# Antibody substitutions against a Brevibacillus phage tail assembly protein

The surface this antibody Fv covers on the Brevibacillus phage tail assembly protein draws on both ends of the target chain. The N-terminal stretch offers methionine, leucine and proline side chains and a lysine, while helices and a loop near the C-terminus mix nonpolar residues with charged ones, several of them acidic.

Target sequence: MKLPLPLEKPLKVDDKEITSLTFDFDKLTGADIINATNEARQISGYSPNEMQSSTFRAVLAAKACGVLYHDLLKLGARDFFRAVTAAHAFLLGMDLKEMEEIEKTEE

Starting design: VH: QITLKESGPTLVKPTQTLTLTCTFSGFPFSGWWVSLSWIRQPPGKALEWLASIFSTGHTRNNPSLKSRLTVTKDTSKNQVVLTMTNMDPVDTATYYCARTVLLIRAGLGIDVWGQGTLVTVSS VL: DIQMTQSPSSLSTSVGDRVTITCRASQGISKYVAWYQQKPGKAPKLLIYAASKLQSGVASRFSGSGSGTDFTFTISSLQPEDVATYFCQQTDEEPLTFGQGTKLEIK

The two are predicted to dock like this:
Amino acid sequence: MKLPLPLEKPLKVDDKEITSLTFDFDKLTGADIINATNEARQISGYSPNEMQSSTFRAVLAAKACGVLYHDLLKLGARDFFRAVTAAHAFLLGMDLKEMEEIEKTEE
Amino acid sequence: QITLKESGPTLVKPTQTLTLTCTFSGFPFSGWWVSLSWIRQPPGKALEWLASIFSTGHTRNNPSLKSRLTVTKDTSKNQVVLTMTNMDPVDTATYYCARTVLLIRAGLGIDVWGQGTLVTVSS
Amino acid sequence: DIQMTQSPSSLSTSVGDRVTITCRASQGISKYVAWYQQKPGKAPKLLIYAASKLQSGVASRFSGSGSGTDFTFTISSLQPEDVATYFCQQTDEEPLTFGQGTKLEIK
Repeated sequence: MKLPLPLEKPLKVDDKEITSLTFDFDKLTGADIINATNEARQISGYSPNEMQSSTFRAVLAAKACGVLYHDLLKLGARDFFRAVTAAHAFLLGMDLKEMEEIEKTEE
Repeated sequence: QITLKESGPTLVKPTQTLTLTCTFSGFPFSGWWVSLSWIRQPPGKALEWLASIFSTGHTRNNPSLKSRLTVTKDTSKNQVVLTMTNMDPVDTATYYCARTVLLIRAGLGIDVWGQGTLVTVSS
Repeated sequence: DIQMTQSPSSLSTSVGDRVTITCRASQGISKYVAWYQQKPGKAPKLLIYAASKLQSGVASRFSGSGSGTDFTFTISSLQPEDVATYFCQQTDEEPLTFGQGTKLEIK
């Protein structure tokens, strides 16, 4: 499934302006997970729970939408958080609505 | 209790601009995973997705029609408006407003439809 | 674009009969199919999502199956109130695309 993320602030990649990202998490393989783990380690160093880190989830989100990690970092903060949340929801097998509902009840 | 209702002209002449309004109720139009879509069905043919607008104001148009379509929202009135330029008899269809929910496990589904409004384009 | 080929285009059968309607996608779409019912003069209604999951409040005689490219919608025992047009939708990507519909009638 190809999940659109409409951006509040356009993302500039090279000489193009992107107004929406499209994530295809379902095409990712175990190799992509291993590669994302290795890339996250190079960025943030080793962590016992690397696959739970925001860095790993951001690397995975970048792979899923076909941009470089460093270009994903140029997103506005709210758009970046949404991209990381989408990757997190995919890894947990949860929908975005379910994640929002959990946040509303955890006050 | 969620409702969508289409309103606008039922007869339009060729070359004129169609404006349809979808009035929605029973849910907050918030959360980036929710959009309102315009979908049409010509008589005897399959449904065709036209465009979607997200709560953020971002729009997604069918590439085959994108130059003719504009979708806007007025959240204070619970309304989404479709504007379609240069109408032609082939655009005769029933036009629906629909709520699209982005679900990682279920995809880009429509959980609520409007009743639809028939728009006839003829001279 | 993903095309959905639905068959049959119309079907006439008796109360109590088993009804089967099929959709074929032009490419693999995993489980990303929804089925809708539309009675004359009424709004379409979601019956089945994710190929096989029953929407809340929908009668258990409705079911769906399939994965990949071939999908089936079934009414186990046709009731008089089931006279409607039924159509599938692929929910995998934009543009959203639909089957042409099956008009179901009672003999």

The structures and outcomes here are all computed predictions, with no binding measurements behind them. Binder residues are labelled heavy or light and numbered sequentially along each chain, without an antibody numbering scheme. Each step is made on, and compared with, the working design, meaning the best one so far.

## Step 1: heavy His58Tyr, Leu102Val and Gly107Ile

Heavy His58 rests against target Pro6 and Thr19, heavy Leu102 covers target Leu3 and Pro4, and heavy Gly107 grazes target Met1. Is the binder worse with tyrosine, valine and isoleucine in their places?

Yes, it is predicted to bind worse, and the starting design stays. The variant cannot be placed reliably on the target, so contacts cannot show which substitution is responsible.

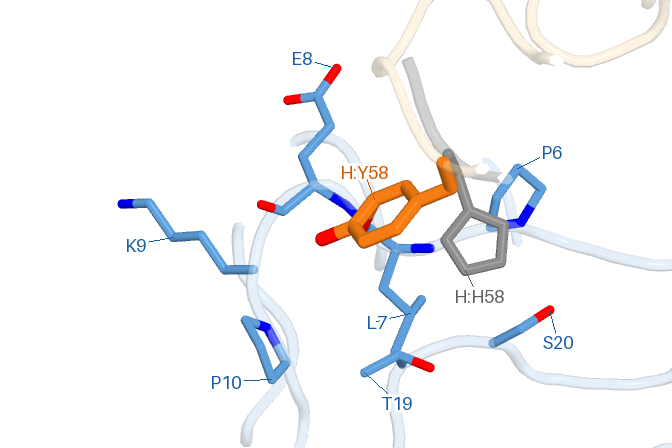
Heavy His58Tyr near target Pro6 and Thr19, with the old side chain gray, the new one orange and target residues blue. Throughout, dashed lines are the polar contacts of just the one model drawn; the description keeps to bonds found in a majority of the models.

## Step 2: heavy Ile104Ser

Heavy Ile104, in CDR-H3, sits among target Met1, Ala89 and Leu96, and its backbone hydrogen-bonds to target Asp95. Is the serine variant a stronger binder?

No, it is predicted to be weaker and is dropped. No dependable bound structure emerges, though a small polar side chain plausibly fills this nonpolar site less well.

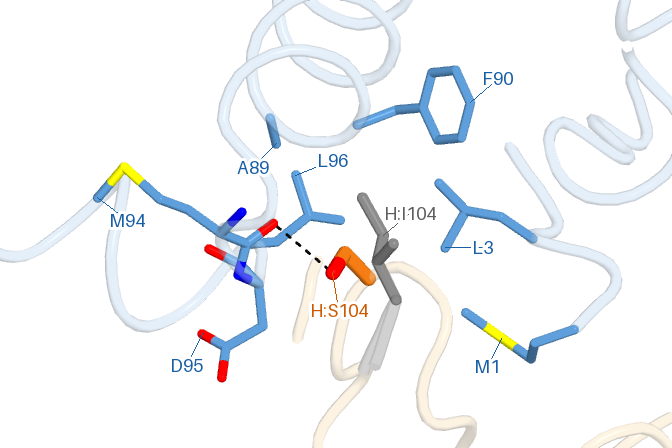
Heavy Ile104Ser among target Met1, Ala89, Asp95 and Leu96.

## Step 3: heavy Ser55Tyr and His58Asn

In CDR-H2, heavy Ser55 makes no lasting contact, while heavy His58 lies on target Pro6 and Thr19. What are Ser55Tyr and His58Asn likely to do to binding?

They are predicted to enhance it, and both enter the working design. Heavy Tyr55 hydrogen-bonds to target Glu8 and Arg82. Heavy Asn58 stays against target Pro6 and bonds to the backbone of target Thr19, while heavy Ile104 leaves target Met1. Tyrosine probably reaches polar partners too distant for serine, but the paired changes cannot be credited separately.

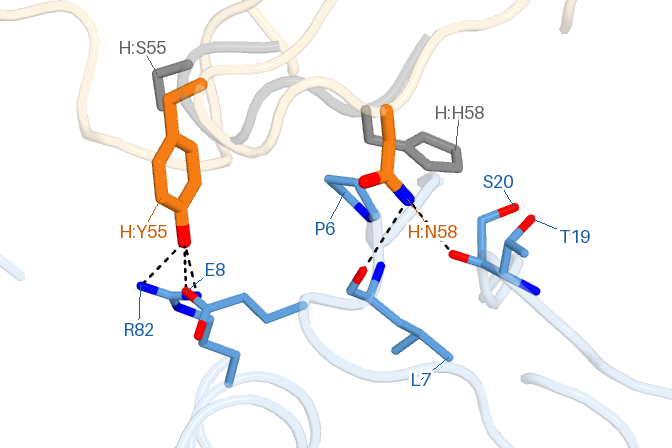
Heavy Ser55Tyr and His58Asn with target Pro6, Glu8, Thr19 and Arg82.

## Step 4: heavy Leu102Tyr

Heavy Leu102, in CDR-H3, lies against Leu3 and Pro4 of the target's N-terminal strand. Is binding gained or reduced with tyrosine here?

Predicted binding is gained, and the substitution is kept. Heavy Tyr102 touches the same residues, so the benefit may lie in the fit: aromatic rings often stack well against proline.

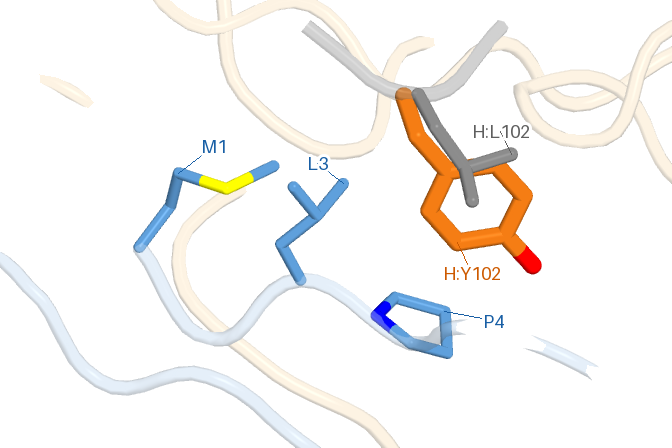
Heavy Leu102Tyr beside target Met1, Leu3 and Pro4.

## Step 5: heavy Leu108Tyr and light Tyr32Ser

Heavy Leu108 and light Tyr32 both contact target Met1, and the tyrosine also touches and hydrogen-bonds to target Asp26. Do heavy Leu108Tyr and light Tyr32Ser make a worse binder?

Yes, modelled binding is worse, and neither is kept. Heavy Tyr108 only brushes target Lys2, and light Ser32 scarcely reaches target Met1. Heavy Arg105 also loses its salt bridges to target Asp95 and Glu98. A looser hold on the target's N-terminus is a likely cause.

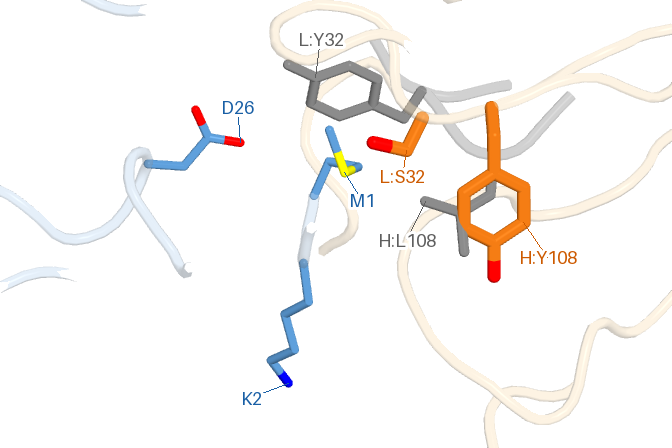
Heavy Leu108Tyr and light Tyr32Ser around target Met1, Lys2 and Asp26.

## Step 6: heavy Ile104Ser

In the present working design, the steady contact of heavy Ile104 is a backbone hydrogen bond to target Asp95. Is the serine variant stronger in this setting?

No, it is again predicted to be weaker, so isoleucine stays. Heavy Ser104 merely skims target Met1, Leu3 and Met94 through Leu96, and heavy Arg105 loses its salt bridges to target Asp95 and Glu98. Isoleucine's bulk may help seat this version of the loop.

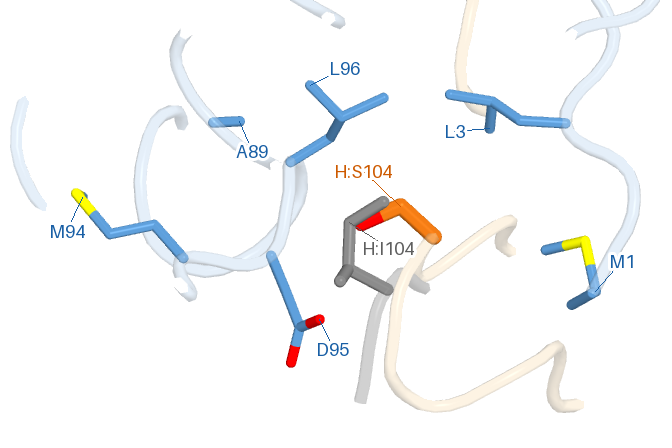
Heavy Ile104Ser with target Met1, Leu3, Met94, Asp95 and Leu96.

## Step 7: heavy Tyr102Lys

Heavy Tyr102 covers target Leu3 and Pro4. What is a lysine here likely to do to binding?

It is expected to diminish binding greatly, and tyrosine is retained. The bound arrangement is too uncertain to read, but a flexible, charged side chain is probably a poor substitute for a ring on this nonpolar patch.

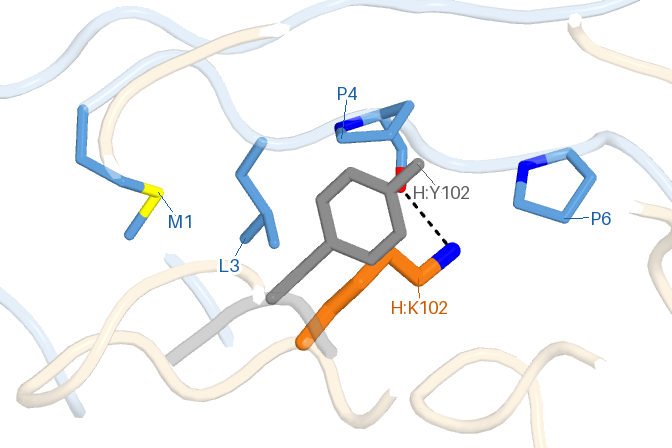
Heavy Tyr102Lys near target Leu3, Pro4 and Pro6.

## Step 8: heavy Gly31Leu

Heavy Gly31, in CDR-H1, has no consistent partner on the target. Is binding gained or reduced with leucine?

It is gained in the prediction, and leucine is carried forward. Heavy Leu31 makes only glancing contact with target Glu100, which does little to explain the result. Replacing a flexible glycine might steady the loop bearing heavy Trp32 and Trp33.

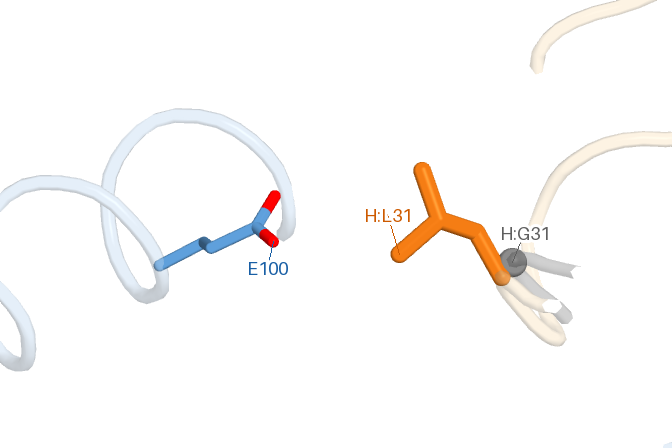
Heavy Gly31Leu beside target Glu100.

## Step 9: heavy Tyr102Leu

Heavy Tyr102 now rests on target Pro4. Is the binder worse after a return to leucine?

Yes, computed binding is worse, and tyrosine stays. Heavy Leu102 contacts target Leu3 and Pro4, while light Tyr32 loses a hydrogen bond to the backbone of target Met1. As in step 4, the ring seems to offer something beyond nonpolar contact alone.

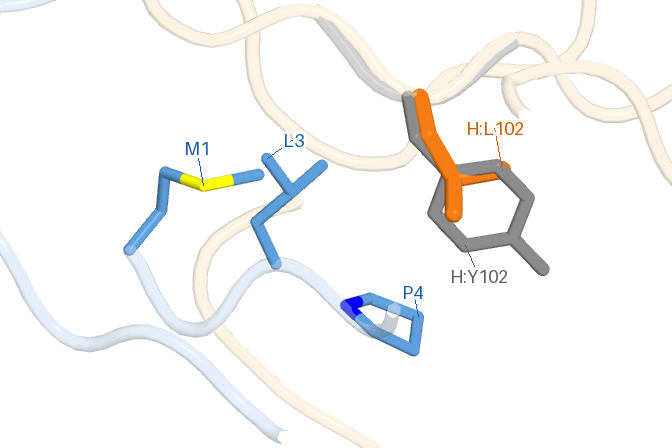
Heavy Tyr102Leu with target Met1, Leu3 and Pro4.

## Step 10: heavy Trp32Gly

Heavy Trp32 lies between the target's strand residues Leu3 and Leu5 and its helical residues Arg82 and Leu96. Is the glycine variant a stronger binder?

No, it is predicted to be far weaker and is discarded. Heavy Gly32 hardly meets target Arg82. The backbone of heavy Ser30 bonds to that arginine, and heavy Trp33 picks up target Leu3 and Leu5 while leaving target Lys97. Heavy Ile104 and Arg105 lose their backbone bonds to target Asp95. The large indole appears to be an anchor that its neighbours cannot replace.

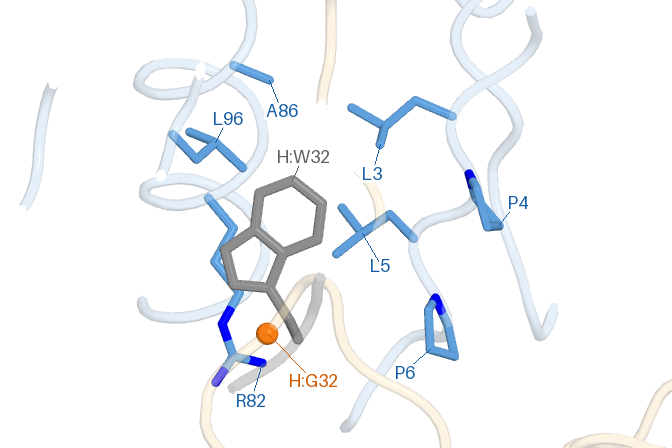
Heavy Trp32Gly among target Leu3, Leu5, Arg82 and Leu96.

## Step 11: heavy Asn58His, Tyr102Leu and Ile104Ser

Heavy Asn58 meets target Pro6 and Thr19, and heavy Tyr102 meets target Pro4. Heavy Ile104 now nestles among target Leu3, Ala89, Phe90 and Leu96, keeping its backbone bond to target Asp95. What are histidine, leucine and serine, respectively, likely to do?

They sharply diminish predicted binding, and none is kept. Heavy His58 hydrogen-bonds to target Thr19 and Ser20, and heavy Arg60 to target Thr22, but heavy Leu102 and Ser104 keep only faint contacts. The looser CDR-H3 probably outweighs anything CDR-H2 adds.

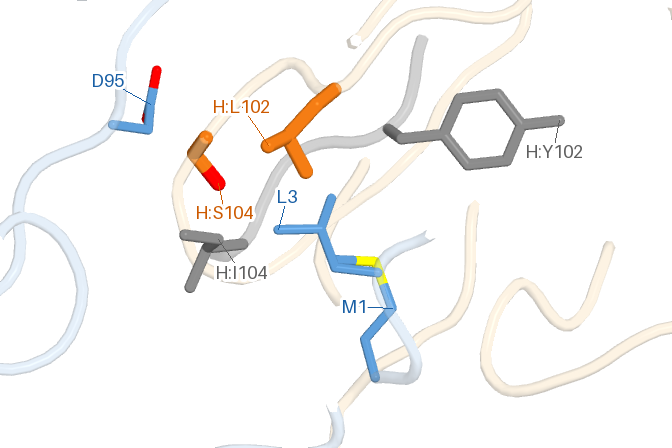
Heavy Tyr102Leu and Ile104Ser near target Met1, Leu3 and Asp95, with the old binder laid onto the new pose.

## Step 12: heavy Asn58His, Ile104Ser and Ala106Ser

Heavy Asn58 and Ile104 start with the same contacts as in step 11, and heavy Ala106 just reaches target Asp95. Is binding gained or reduced with Asn58His, Ile104Ser and Ala106Ser?

Modelled binding is gained, and all three join the working design. Heavy Ser106 hydrogen-bonds to target Asp95 through backbone and side chain, heavy Ser104 settles against target Leu3 and Leu96, and heavy His58 bonds to target Thr19 and Ser20. Heavy Trp32 and Thr56 also reach target Pro6.

Ile104Ser alone is unfavourable in steps 2 and 6, so context seems to matter. With heavy Tyr102 present, the new hold on target Asp95 may seat the loop without isoleucine, though no variant isolates that effect.

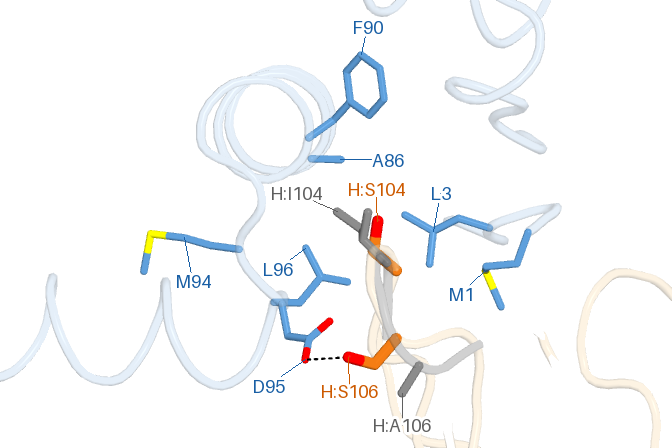
Heavy Ile104Ser and Ala106Ser with target Leu3, Asp95 and Leu96.

## Step 13: light Thr91Tyr

Light Thr91, in CDR-L3, is in marginal contact with target Met1. Does tyrosine make a worse binder than the working design?

Yes, a far worse one by prediction, so threonine stays. Light Tyr91 presses against target Met1, but heavy Trp33 leaves target Lys97, and heavy Leu103 and Arg105 lose hydrogen bonds to the backbone of target Leu96 and Gly93, respectively. The added bulk may push the heavy chain out of position.

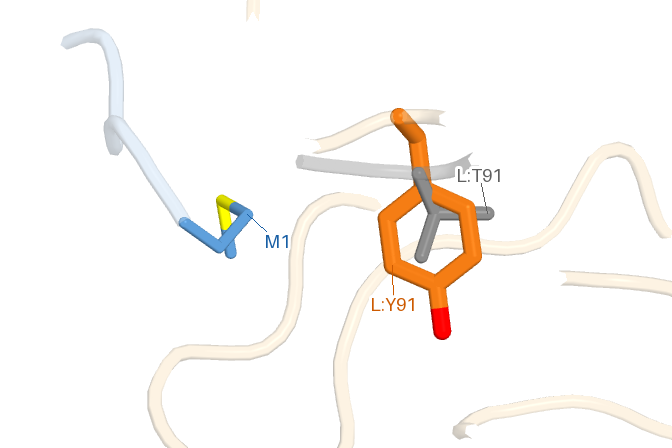
Light Thr91Tyr beside target Met1.

## Step 14: light Glu93Gln

Light Glu93 lies along target Lys2 and forms a salt bridge with it. Is the glutamine variant a stronger binder?

No, it is predicted to bind about as well, and glutamate remains. Light Gln93 keeps the contact without the charge pairing. The salt bridge seems to add little, as is common where water competes for charged groups.

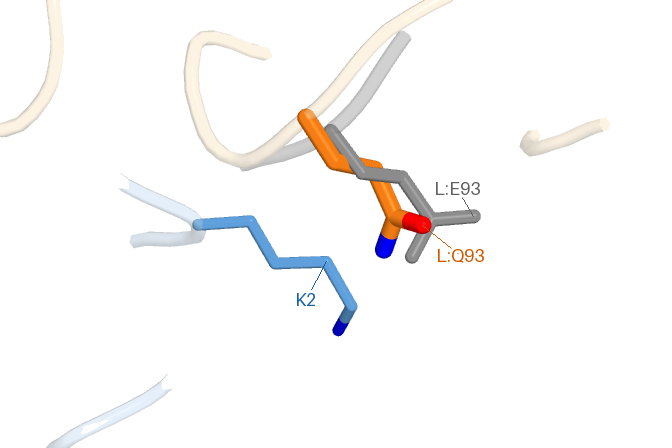
Light Glu93Gln beside target Lys2.

## Step 15: heavy Ser106Lys

Heavy Ser106 hydrogen-bonds to target Asp95 through its backbone and hydroxyl. What is lysine likely to do to binding?

It is predicted to diminish binding severely and is dropped. Heavy Lys106 forms salt bridges with target Asp95 and Glu98, but serine's hydrogen bonds vanish. Heavy Leu103 loses its backbone bond to target Leu96, and heavy Arg105 shifts from target Gly93 and Met94 to target Phe90. Complementary charge apparently cannot make up for disturbed loop geometry.

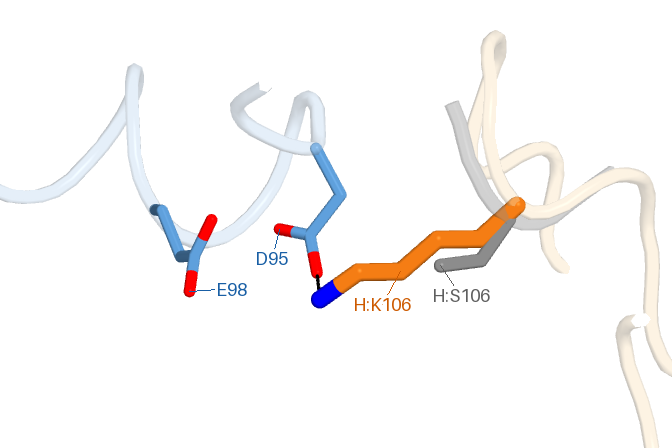
Heavy Ser106Lys with target Asp95 and Glu98.

## Step 16: heavy Leu103Phe and Ser104Asn

Heavy Leu103 touches target Asp95 and pairs backbones with target Leu96, while heavy Ser104 contacts target Leu3 and Leu96. Is binding gained or reduced with Leu103Phe and Ser104Asn?

Computed binding is reduced, and neither is kept. Both new residues preserve the local contacts, yet heavy His58 and Arg60 lose hydrogen bonds to target Ser20. The larger side chains may shift the binder enough to affect CDR-H2.

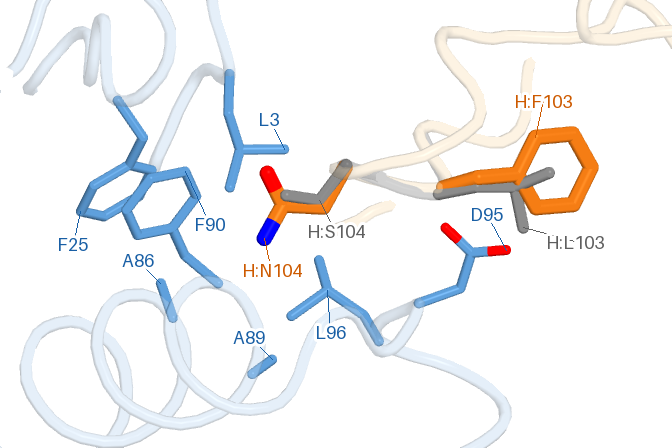
Heavy Leu103Phe and Ser104Asn near target Leu3, Asp95 and Leu96.

## Step 17: heavy Arg60Ile and light Thr91Phe

Heavy Arg60 lies over target Pro4 and hydrogen-bonds to target Ser20 and Thr22, while light Thr91 grazes target Met1. Is the binder worse with isoleucine and phenylalanine, respectively?

Yes, it is predicted to bind far worse, and the working design stands. Heavy Ile60 has no stable contact, and light Phe91 rests on target Met1. Heavy Trp32 and Trp33 lose target Leu96 and Lys97, respectively, and heavy His58 loses its bond to target Ser20. Both the loss of arginine's polar reach and crowding like that suspected in step 13 could contribute.

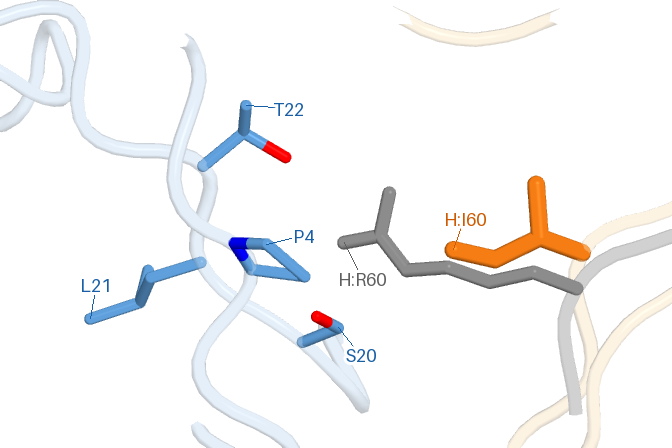
Heavy Arg60Ile near target Pro4, Ser20 and Thr22.

## Step 18: heavy Tyr102Leu and Ser106Tyr

Heavy Tyr102 sits on target Pro4, and heavy Ser106 bonds to target Asp95. Is the variant with Tyr102Leu and Ser106Tyr a stronger binder?

No, it is far weaker in the prediction and is set aside. Heavy Leu102 moves to target Met1 and Leu96, and heavy Tyr106 finds no steady partner. Heavy Trp33 leaves target Leu96, and the CDR-H2 bonds to target Ser20 disappear. Leucine is already disfavoured in step 9, and losing serine's hold on target Asp95 probably adds to the cost.

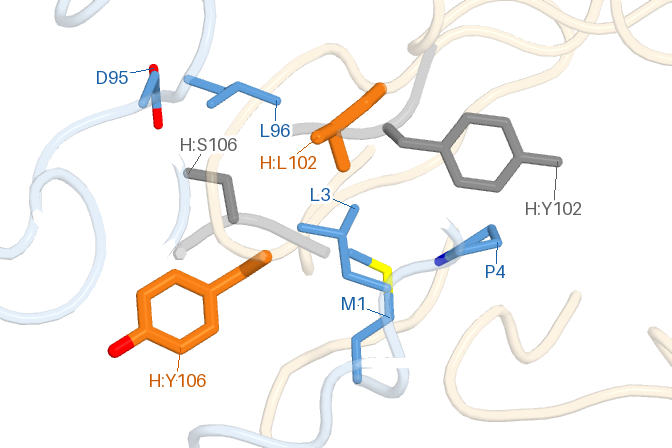
Heavy Tyr102Leu and Ser106Tyr with target Met1, Pro4, Asp95 and Leu96.

## The resulting design and what the target favours

The best design is that of step 12, predicted to bind far better than the start. It carries heavy Gly31Leu, Ser55Tyr, Leu102Tyr, Ile104Ser and Ala106Ser, with histidine back at heavy position 58, and its interface is modelled with confidence.

Final design: VH: QITLKESGPTLVKPTQTLTLTCTFSGFPFSLWWVSLSWIRQPPGKALEWLASIFYTGHTRNNPSLKSRLTVTKDTSKNQVVLTMTNMDPVDTATYYCARTVYLSRSGLGIDVWGQGTLVTVSS VL: DIQMTQSPSSLSTSVGDRVTITCRASQGISKYVAWYQQKPGKAPKLLIYAASKLQSGVASRFSGSGSGTDFTFTISSLQPEDVATYFCQQTDEEPLTFGQGTKLEIK

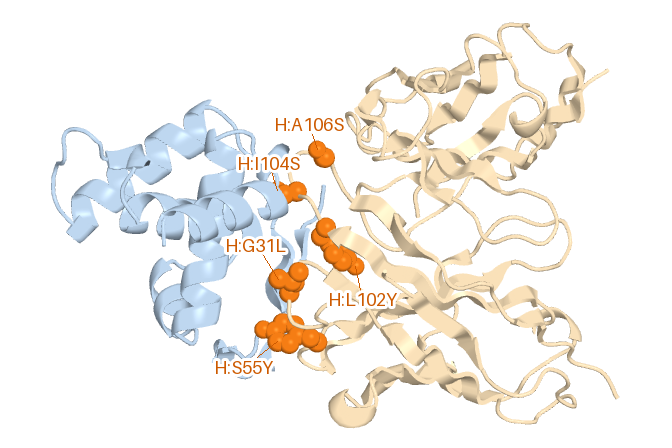
The whole final complex, with the target pale blue, the binder pale orange and side chains that differ from the start as orange spheres.

The predictions favour aromatic side chains on the target's nonpolar surface. Heavy Trp32 spans target Leu3, Leu5 and Leu96, heavy Trp33 lies along the C-terminal helix, heavy Tyr102 covers target Pro4, and light Tyr32 holds target Met1 and Asp26. Leucine is preferred to glycine at heavy position 31, despite little contact.

Around this core, they favour well-placed hydrogen bonds: heavy Tyr55 to target Glu8 and Arg82, and heavy His58 and Arg60 to the target stretch from Thr19 to Thr22. The CDR-H3 backbone meets target Asp95 and Leu96, with a small hydroxyl side chain at heavy position 106. Heavy position 104 prefers isoleucine when changed alone, and serine fares well only alongside heavy His58, Tyr102 and Ser106. The charge at light position 93 appears dispensable.

The predictions argue against removing the rings at heavy positions 32 and 102, adding a ring at light position 91, or putting a large side chain at heavy position 106. A new contact or salt bridge is not expected to help if it displaces the CDR-H3 hydrogen bonds to the target's backbone.